# Side-chain edits in a minibinder against an Actinoplanes LTD domain-containing protein

The target is an LTD domain-containing protein from Actinoplanes, or possibly one domain of it.

Target sequence: MKLRRILVTLAMTPAIVGLAAPAYAAAPAVTFTRIQYNSPGTDTRSNASLNAEWVRLTNNTTKAIQLKNWTVRDKSNHIFKFPAVTVPAKANLYLHTGKGTAYSGHIFWQSAAYIWNNTGDTATLKNTAGKTIDTCTWKSGSTPTNC

Starting binder: EEEEKYYYDKKNGYYFPTSKKKQRKFLLEMLREMMEELKKAMKKHKDNPELMKKVEELMKKIKKAMKKPLKELAKEAFELLQEYVEIFRSA

A model of the two together, with the target as the first chain:
């Protein structure tokens, strides 16, 4: 009885899909690193109180980065467009909410109102092409907060 | 807002698109505004001697910083802004 079946042994080596090692999830070139979104305990909405609200950007690279026409936005789509500012290698840049004159490491949104919601928000950094470079999200909690 | 909004763009450093006089004027105005908020806090919290001591110490630091040259004034103004926030957080 019956038995001429040649079993072709299929050696299925699973293809080693050489996914590039995703272990290198380096920080983007520029990131949010710290946010002061709660300007506590003032009895006025003074410009000093507005400027006590800020976001810190960090250049994580070994080269200076020009941010002209990059944007920062909140969850409600209030948009700040960067002037011609250059952030030195490994340096910080502080974006304050209120009115002010730019000086070394500090720029100003020129808003007459708070931008960053204390109960939760997302800061979004976009490049000139409109690509999201980084985000930082928080809920109500301690402030300042690290990203 | 739009006239002198750039503050540097220079090889190996930067330039200020705004004058040192305008930067100093702004930093002094910022410190004066903080002083006014602290004076209001003293009136509001006069029954809290620990807070009053911290406010008085900060006001002394602000007065000293306002006398300094622009480079030191700029550095200290941001440090003083952080102390200003922390005082009200502890109140």

All structures and binding effects here are model predictions, and experiments might show otherwise.

## Helices 1 and 3

The first mutant is Thr18Gln/Phe78Leu/Tyr84His. The binder's Thr18, in a loop, rests on target Thr101. On helix 3, Phe78 lies against target Trp54, Tyr94, His96 and His106, and Tyr84 grazes target Thr42. This binder is predicted to bind less avidly than the running best, the starting design. The pose shifts, Gln18 keeps its partner, His84 has none, and Leu78 misses target His96. Leucine may cover this aromatic patch less well than a flat ring.

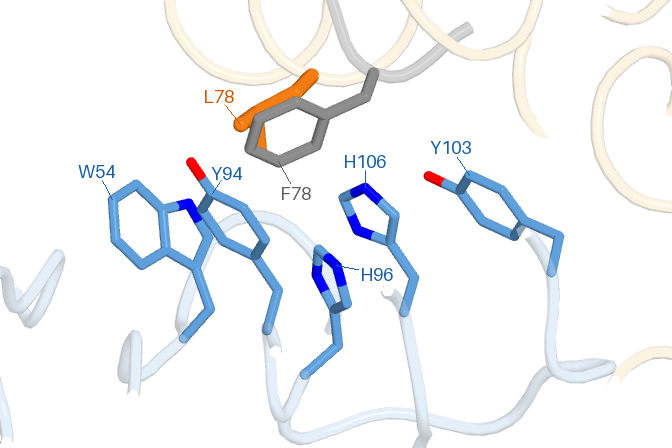
Phe78Leu beside target Trp54, Tyr94, His96 and His106, with the old side chain gray, the new one orange and target residues blue. Here and below, any dashes link polar atoms that lie close in one sampled model; the discussion ignores those that don't recur across predictions.

In Tyr14Glu/Gln23Trp/Glu37Leu, the original loop tyrosine touches target Ser104. On helix 1, Gln23 meets target Tyr103, and Glu37 hydrogen-bonds to target Thr42 near the like-charged Asp43. Introduce these edits and the prediction is a steep decline in binding. No reliable pose emerges, so the cause is unclear, but any relief of charge repulsion appears insufficient.

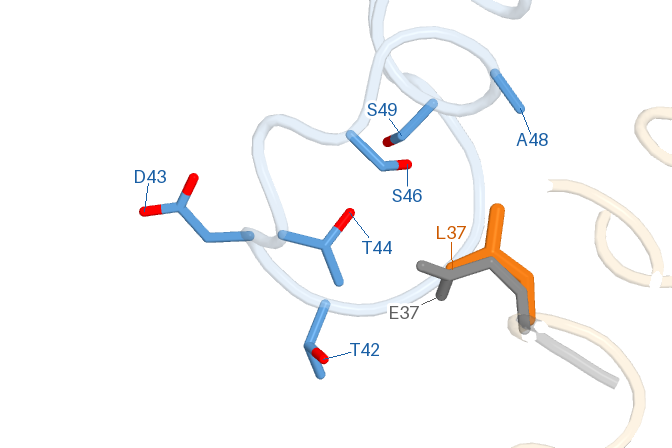
Glu37Leu near target Thr42, Asp43 and Ser46.

Met34Tyr/Leu81Ile/Gln82Lys replaces a helix 1 methionine that brushes target Ala48 and two helix 3 residues lying on target Ala52 and Trp54, respectively. Under these edits, predicted affinity moves sharply downward. The binder cannot be placed with confidence. Added bulk, altered branching or the new charge could each disturb the fit.

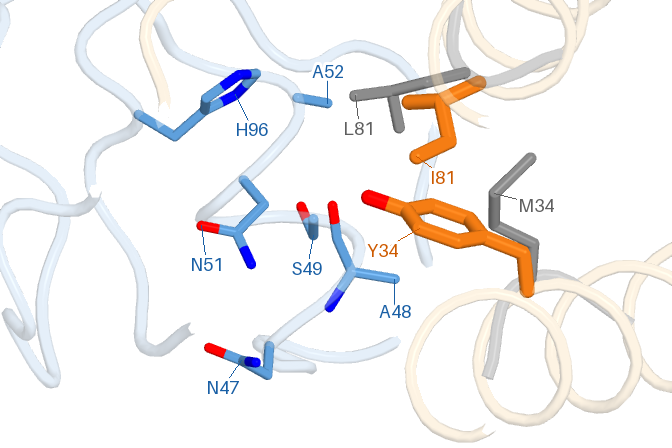
Leu81Ile and Met34Tyr laid onto the earlier pose, near target Ala48, Asn51 and Ala52.

Tyr7Leu/Phe26Tyr/Gln82Tyr alters a loop residue with no steady contact, the helix 1 ring on target Gly100, Thr101, Tyr103 and Phe108, and the glutamine on target Trp54. With these edits introduced, computed affinity falls far. Leu7 makes no contact, Tyr26 retains only target Gly100 and Phe108, and Tyr82 leaves the tryptophan to graze target Arg34 and Pro144. Both sites may be poorly shaped for a tyrosine.

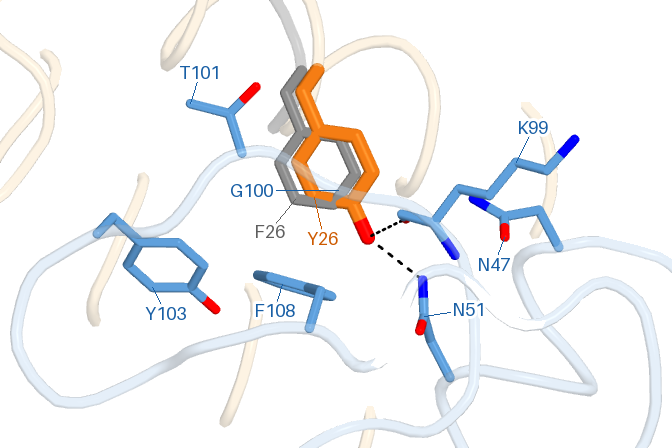
Phe26Tyr beside target Gly100, Thr101, Tyr103 and Phe108.

## The N-terminal loop and the helical face

In Tyr6Phe/Asp9Gly/Met30Leu, the binder's loop residue Tyr6 starts against target Pro83 and Ala84, while Asp9 and helix 1's Met30 have no steady partner. What these edits do to predicted binding is strengthen it, and all are carried forward. Phe6 and Gly9 make no lasting contact, but Leu30 reaches target Ala48. The binder's nearby Glu33 gains contact with target Ser46 and Asn47, including a hydrogen bond to the Asn47 backbone. Leucine may seat helix 1 more snugly, although its effect is not isolated.

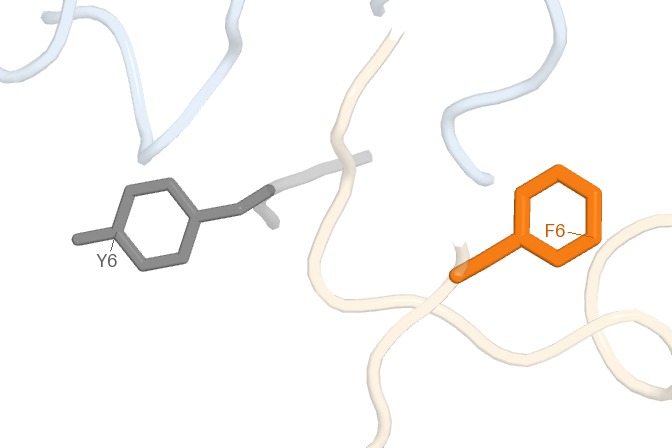
Tyr6Phe with the old binder laid onto the new pose, and no target residue near enough to draw.

Tyr8Gln/Val85Arg/Ala91Leu replaces a loop tyrosine now on target Ser104, a helix 3 valine on target Pro40 and Ala52, and a terminal alanine without a partner. If these edits are introduced, the predicted verdict is improvement, and the mutant becomes the running best. Gln8 and Leu91 form no steady contacts. Arg85 keeps the valine's partners, reaches target Gln36, and hydrogen-bonds to target Thr143 and the Tyr37 backbone. Elsewhere the binder's Gln82 bonds to target Gln36, Glu37 bonds to target Ser46, and Tyr14 meets target Asn92. The gain may be spread over these contacts.

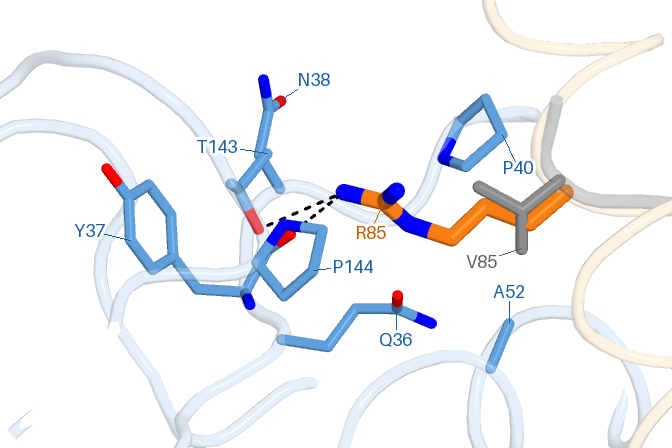
Val85Arg among target Gln36, Tyr37, Pro40, Ala52 and Thr143.

In Lys22Arg/Glu33Asp/Gln82Arg, the original helix 1 lysine skims target Thr101, Glu33 bonds to the backbone of target Asn47 and Ala48, and Gln82 bonds to target Gln36 and Trp54. This binder should bind far less avidly than the running best, the model predicts. The pose shifts, Arg22 still only skims, Asp33 barely reaches its partners, and Arg82 has none. Aspartate is probably too short for the backbone bonds, and arginine a poor substitute for the neutral amide.

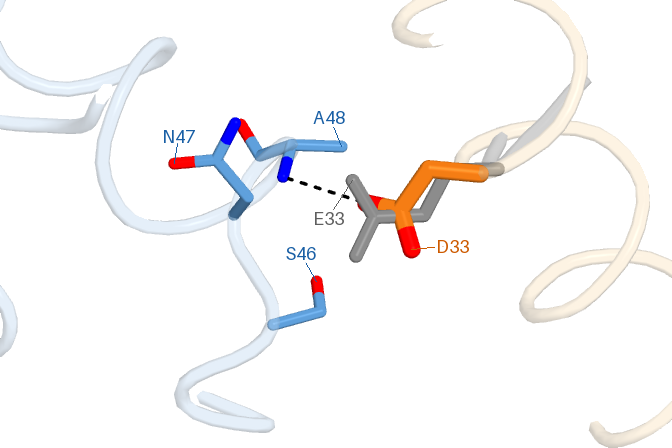
Glu33Asp beside target Ser46, Asn47 and Ala48.

Ser19Tyr/Gln82Glu/Phe88Met changes an unengaged loop serine, the glutamine bonded to target Gln36 and Trp54, and a helix 3 ring on target Pro40. Introduce them and the expected result is a large decline in binding, with no trustworthy pose. Glutamate keeps glutamine's shape but adds charge and cannot donate a hydrogen bond, which may matter here.

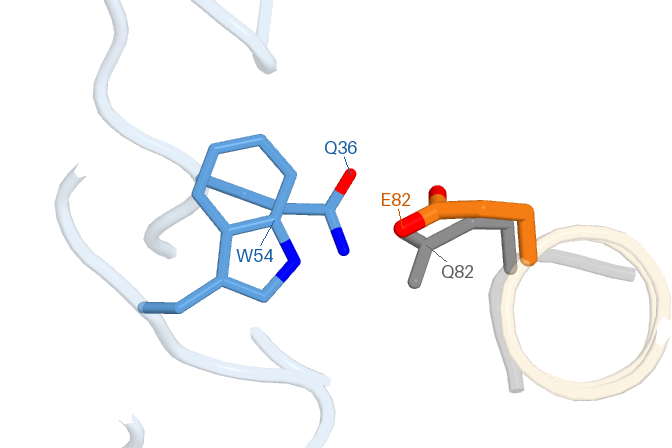
Gln82Glu laid onto the earlier pose, with target Gln36 and Trp54.

## The rim and the helix contacts

Lys40Glu/Val55Ile/Lys75Arg edits one position in each helix, none in steady contact with the target. Under these edits, predicted affinity hardly moves, and they are not kept. The new side chains also lack partners, which probably explains the tolerance, although some helix 3 contacts rearrange.

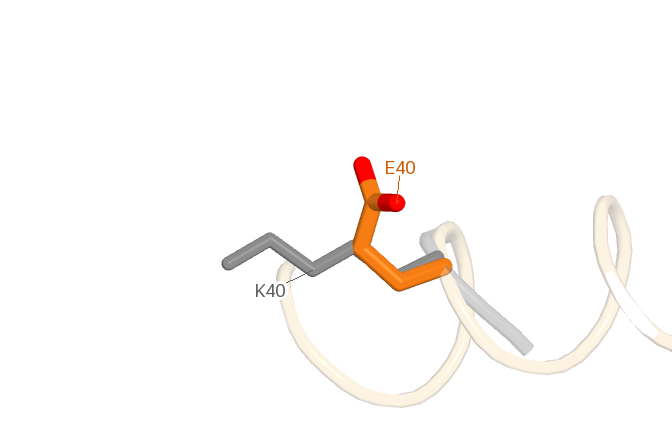
Lys40Glu, with no target residue close enough to draw.

In Glu33Leu/Ala74Val/Gln82Tyr, the glutamate starts on target Ser46 to Ala48, the helix 3 alanine on target Tyr103, and the glutamine on target Gln36 and Trp54. With these edits introduced, modelled affinity falls steeply. No dependable pose remains. Leucine's side chain cannot supply the glutamate's hydrogen bonds, and Gln82Tyr has already accompanied a large predicted loss, so the valine need not be responsible.

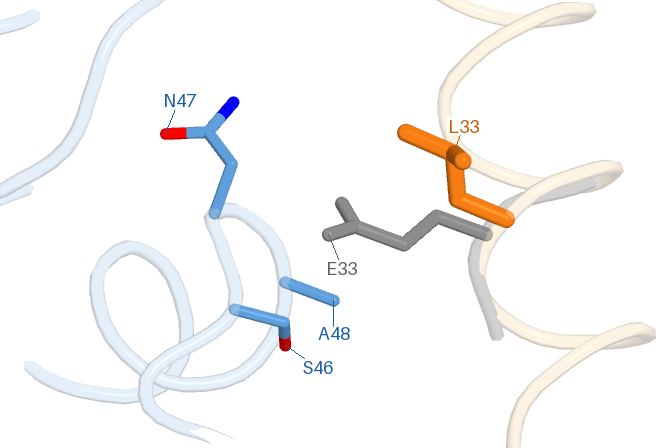
Glu33Leu laid onto the earlier pose, beside target Ser46, Asn47 and Ala48.

Asn12Gln/Leu30Ala/Gln82Leu replaces a loop residue grazing target Pro88, the leucine on target Ala48, and the glutamine bonded to target Gln36 and Trp54. What these edits do to predicted binding is weaken it greatly. The placement is uncertain, but a shortened nonpolar side chain and a missing amide are both plausible causes.

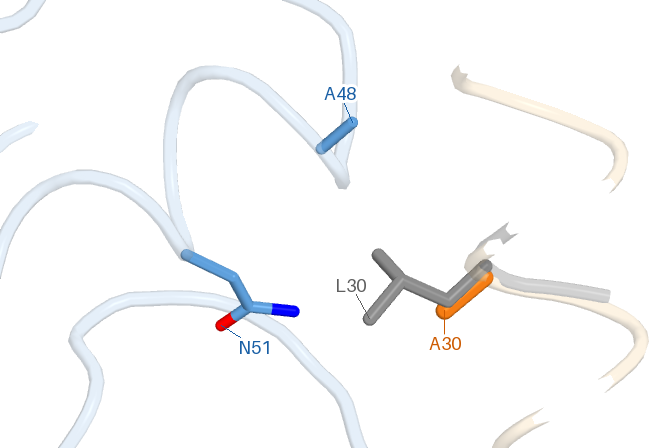
Leu30Ala laid onto the earlier pose, near target Ala48 and Asn51.

In Gln8Phe/Pro17Lys/Arg85Ala, the loop's Gln8 has no partner, Pro17 brushes target Ala84, and Arg85 bonds to target Tyr37 and Thr143. If these edits are introduced, the computed verdict is essentially no change, and the running best stands. Lys17 is unengaged, and Ala85 only grazes target Pro40 and Ala52. However, Phe8 settles on target Ala64 and Thr86, and the binder's Tyr84 and Arg89 bond to target Ser49 and Gln36, respectively. The arginine's contacts at position 85 thus seem dispensable or replaceable.

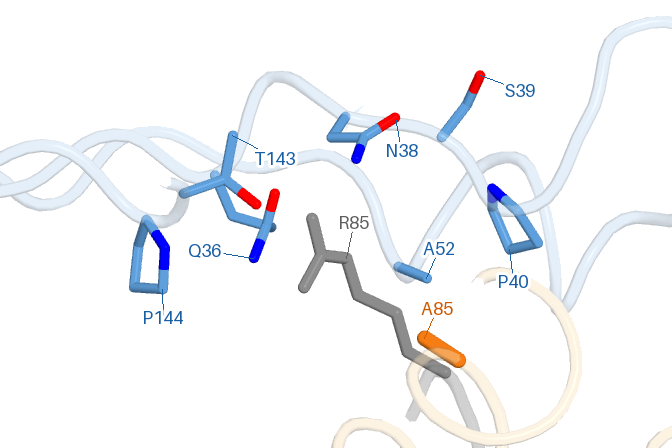
Arg85Ala near target Gln36, Pro40, Ala52 and Thr143.

## The aromatic side chains and their neighbors

Tyr14Trp/Phe16Trp/Arg89Leu alters both a pair of loop rings and a helix 3 arginine on target Pro40. In the running best, Tyr14 lies among target Val87, Pro88, Ala91, Asn92, Ser104 and Gly105, bonding to the Asn92 backbone, while Phe16 covers target Ala102 to Ser104. The mutant is expected to bind far less avidly. Its pose is unresolved, and the larger indole rings may not fit.

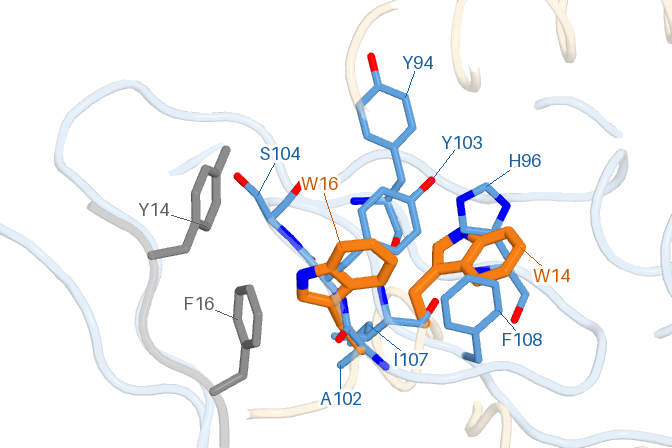
Tyr14Trp and Phe16Trp laid onto the earlier pose, near target Tyr94, Ala102, Tyr103 and Ser104.

In Phe26Ile/Leu30Gln/Tyr84Ala, the original phenylalanine rests on target Gly100, Thr101 and Phe108, and the other two residues on target Ala48. Introduce these edits and predicted binding declines severely, without a credible pose. All three reduce nonpolar surface, so lost packing is a reasonable inference.

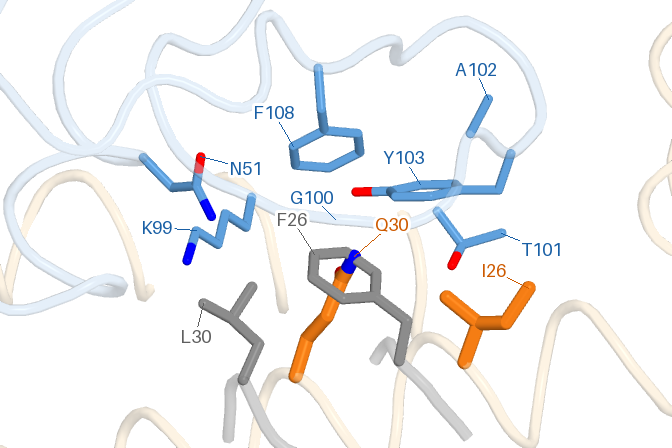
Phe26Ile and Leu30Gln near target Asn51, Gly100, Thr101 and Phe108.

Tyr15Thr/Gln23Lys/Arg85Phe changes a loop residue whose backbone pairs with that of target Thr86, the glutamine on target Tyr103, and the arginine bonded to target Tyr37 and Thr143. Under these edits, computed affinity moves downward. Lys23 keeps its partner, and Phe85 packs broadly around target Pro40 without hydrogen bonds. The pose shifts, Thr15 merely grazes target Ala84, and the binder's Tyr14 loses target Val87, Pro88 and its bond to Asn92. Since alanine is tolerated at position 85, the loosened loop may matter more than the arginine's lost bonds.

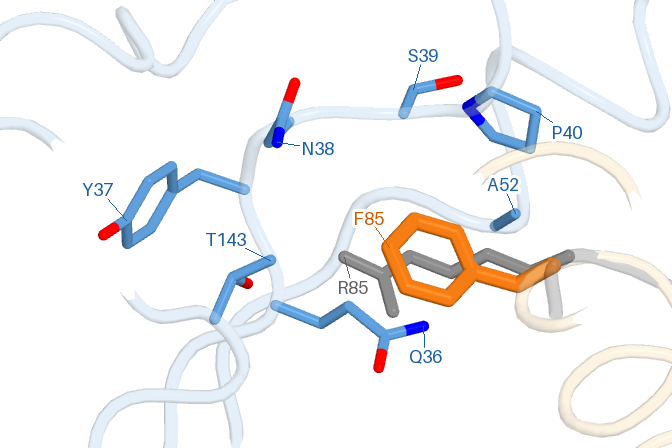
Arg85Phe among target Gln36, Asn38, Ser39, Pro40, Ala52 and Thr143.

In Thr18Leu/Phe26Leu/Glu37Lys, the threonine starts on target Thr101 and bonds to the Ala102 backbone, the ring meets target Gly100, Thr101 and Phe108, and the glutamate bonds to target Ser46. With these edits introduced, predicted affinity falls a long way, and no pose is convincing. The two hydrogen bonds also vanish in the tolerated Gln8Phe/Pro17Lys/Arg85Ala, so suspicion leans toward the lost ring or the reversed charge.

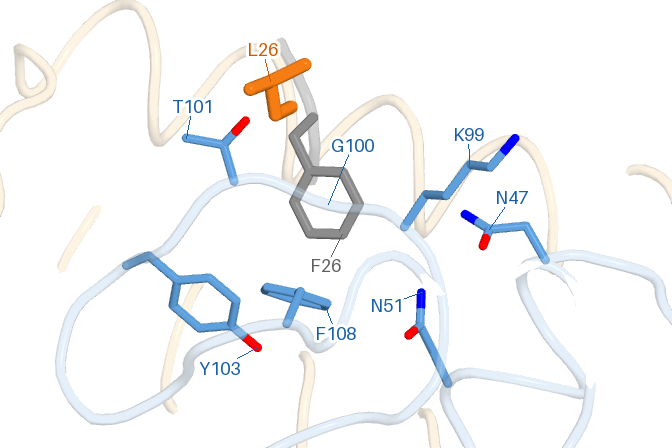
Phe26Leu beside target Gly100, Thr101 and Phe108.

## Around target Tyr103

Phe6Gln/Asn12Ile/Ala74Gln replaces an unengaged loop ring, the asparagine grazing target Pro88, and the alanine on target Tyr103. What these edits do to predicted binding is leave it much as it is, and they are not retained. Gln6 has no partner, Ile12 finds target Ala64, and Gln74 stays on the tyrosine. Position 74 appears to have room for a longer, flexible side chain.

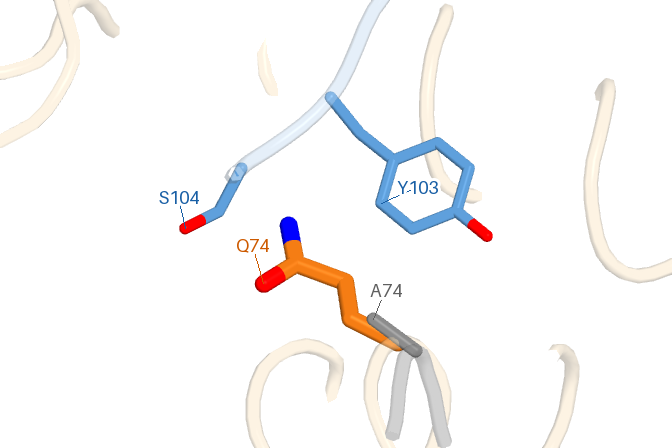
Ala74Gln beside target Tyr103 and Ser104.

In Asn12Tyr/Leu27Ser/Phe78Met, the asparagine barely reaches target Pro88, helix 1's Leu27 lies on target Tyr103, and Phe78 meets target Trp54, Tyr94, His96 and His106. If these edits are introduced, the predicted verdict is severe impairment. The pose cannot be established. A small polar serine and a flexible methionine probably cover these target rings poorly.

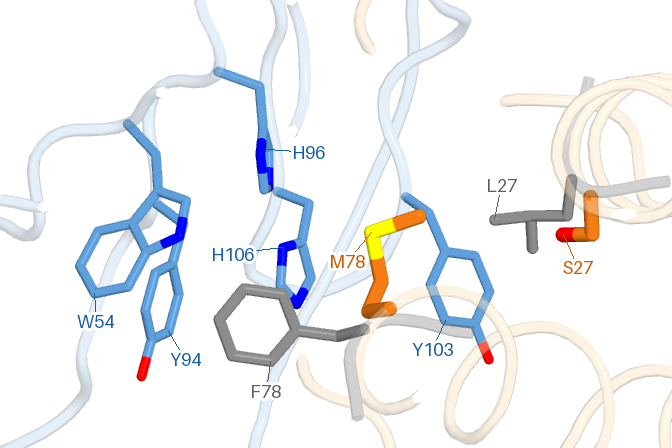
Phe78Met and Leu27Ser near target Trp54, Tyr94, His96, Tyr103 and His106.

Tyr14Thr/Phe16Ile/Leu81Tyr exchanges the loop rings around target Asn92 and Ser104, along with the leucine on target Asn51 and Ala52. This binder is predicted to bind far less avidly than the running best. No secure pose is found. The smaller branched residues may leave gaps beneath the loop, while tyrosine may crowd helix 3.

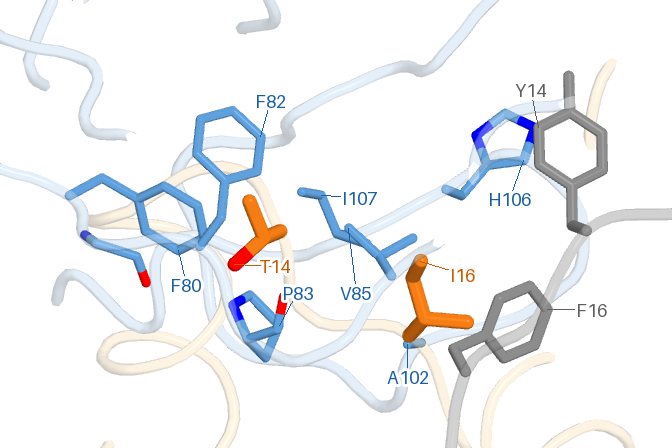
Tyr14Thr and Phe16Ile laid onto the earlier pose, near target Phe82, Val85, Ala102 and His106.

## The interface as a whole

The best design carries Tyr6Phe/Tyr8Gln/Asp9Gly/Met30Leu/Val85Arg/Ala91Leu. It is predicted to bind far better than the starting design, with a confidently modelled interface.

Final binder: EEEEKFYQGKKNGYYFPTSKKKQRKFLLELLREMMEELKKAMKKHKDNPELMKKVEELMKKIKKAMKKPLKELAKEAFELLQEYREIFRSL

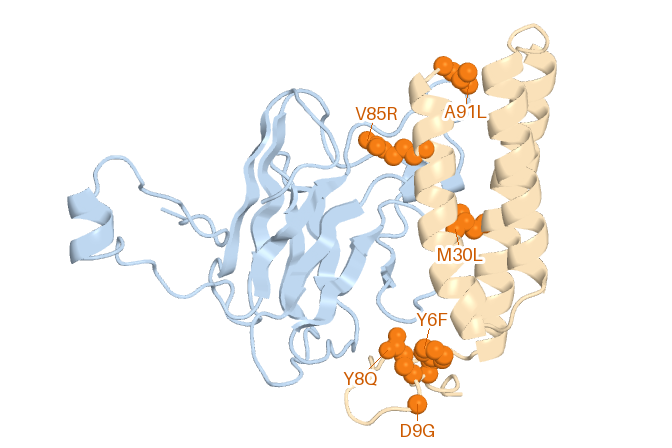
The final complex, with the target pale blue, the binder pale orange and side chains that differ from the start as orange spheres.

Because every mutant combines edits, individual preferences remain inferences. In the binder's loop, the predictions favor Tyr14 and Phe16 around target Asn92 and Ser104, with Tyr15 paired through its backbone to target Thr86. On helix 1 they favor phenylalanine at position 26 against target Gly100 and Phe108, leucines at 27 and 30 on target Tyr103 and Ala48, and a glutamate at 33, long enough to reach the backbone of target Asn47 and Ala48.

On helix 3 they favor Phe78 against the target's aromatic patch, Leu81 on target Ala52, and the neutral amide of Gln82 between target Gln36 and Trp54. Every mutant that replaces this glutamine suffers a large predicted loss. Arginine suits position 85 but appears replaceable, and binder positions 6, 8, 12, 17, 40, 55, 74 and 75 tolerate at least some change.

The predictions argue against enlarging or removing the rings at binder positions 14, 16, 26 and 78, trimming the helix 1 leucines, shortening Glu33, or putting a charged or hydrophobic side chain in place of Gln82.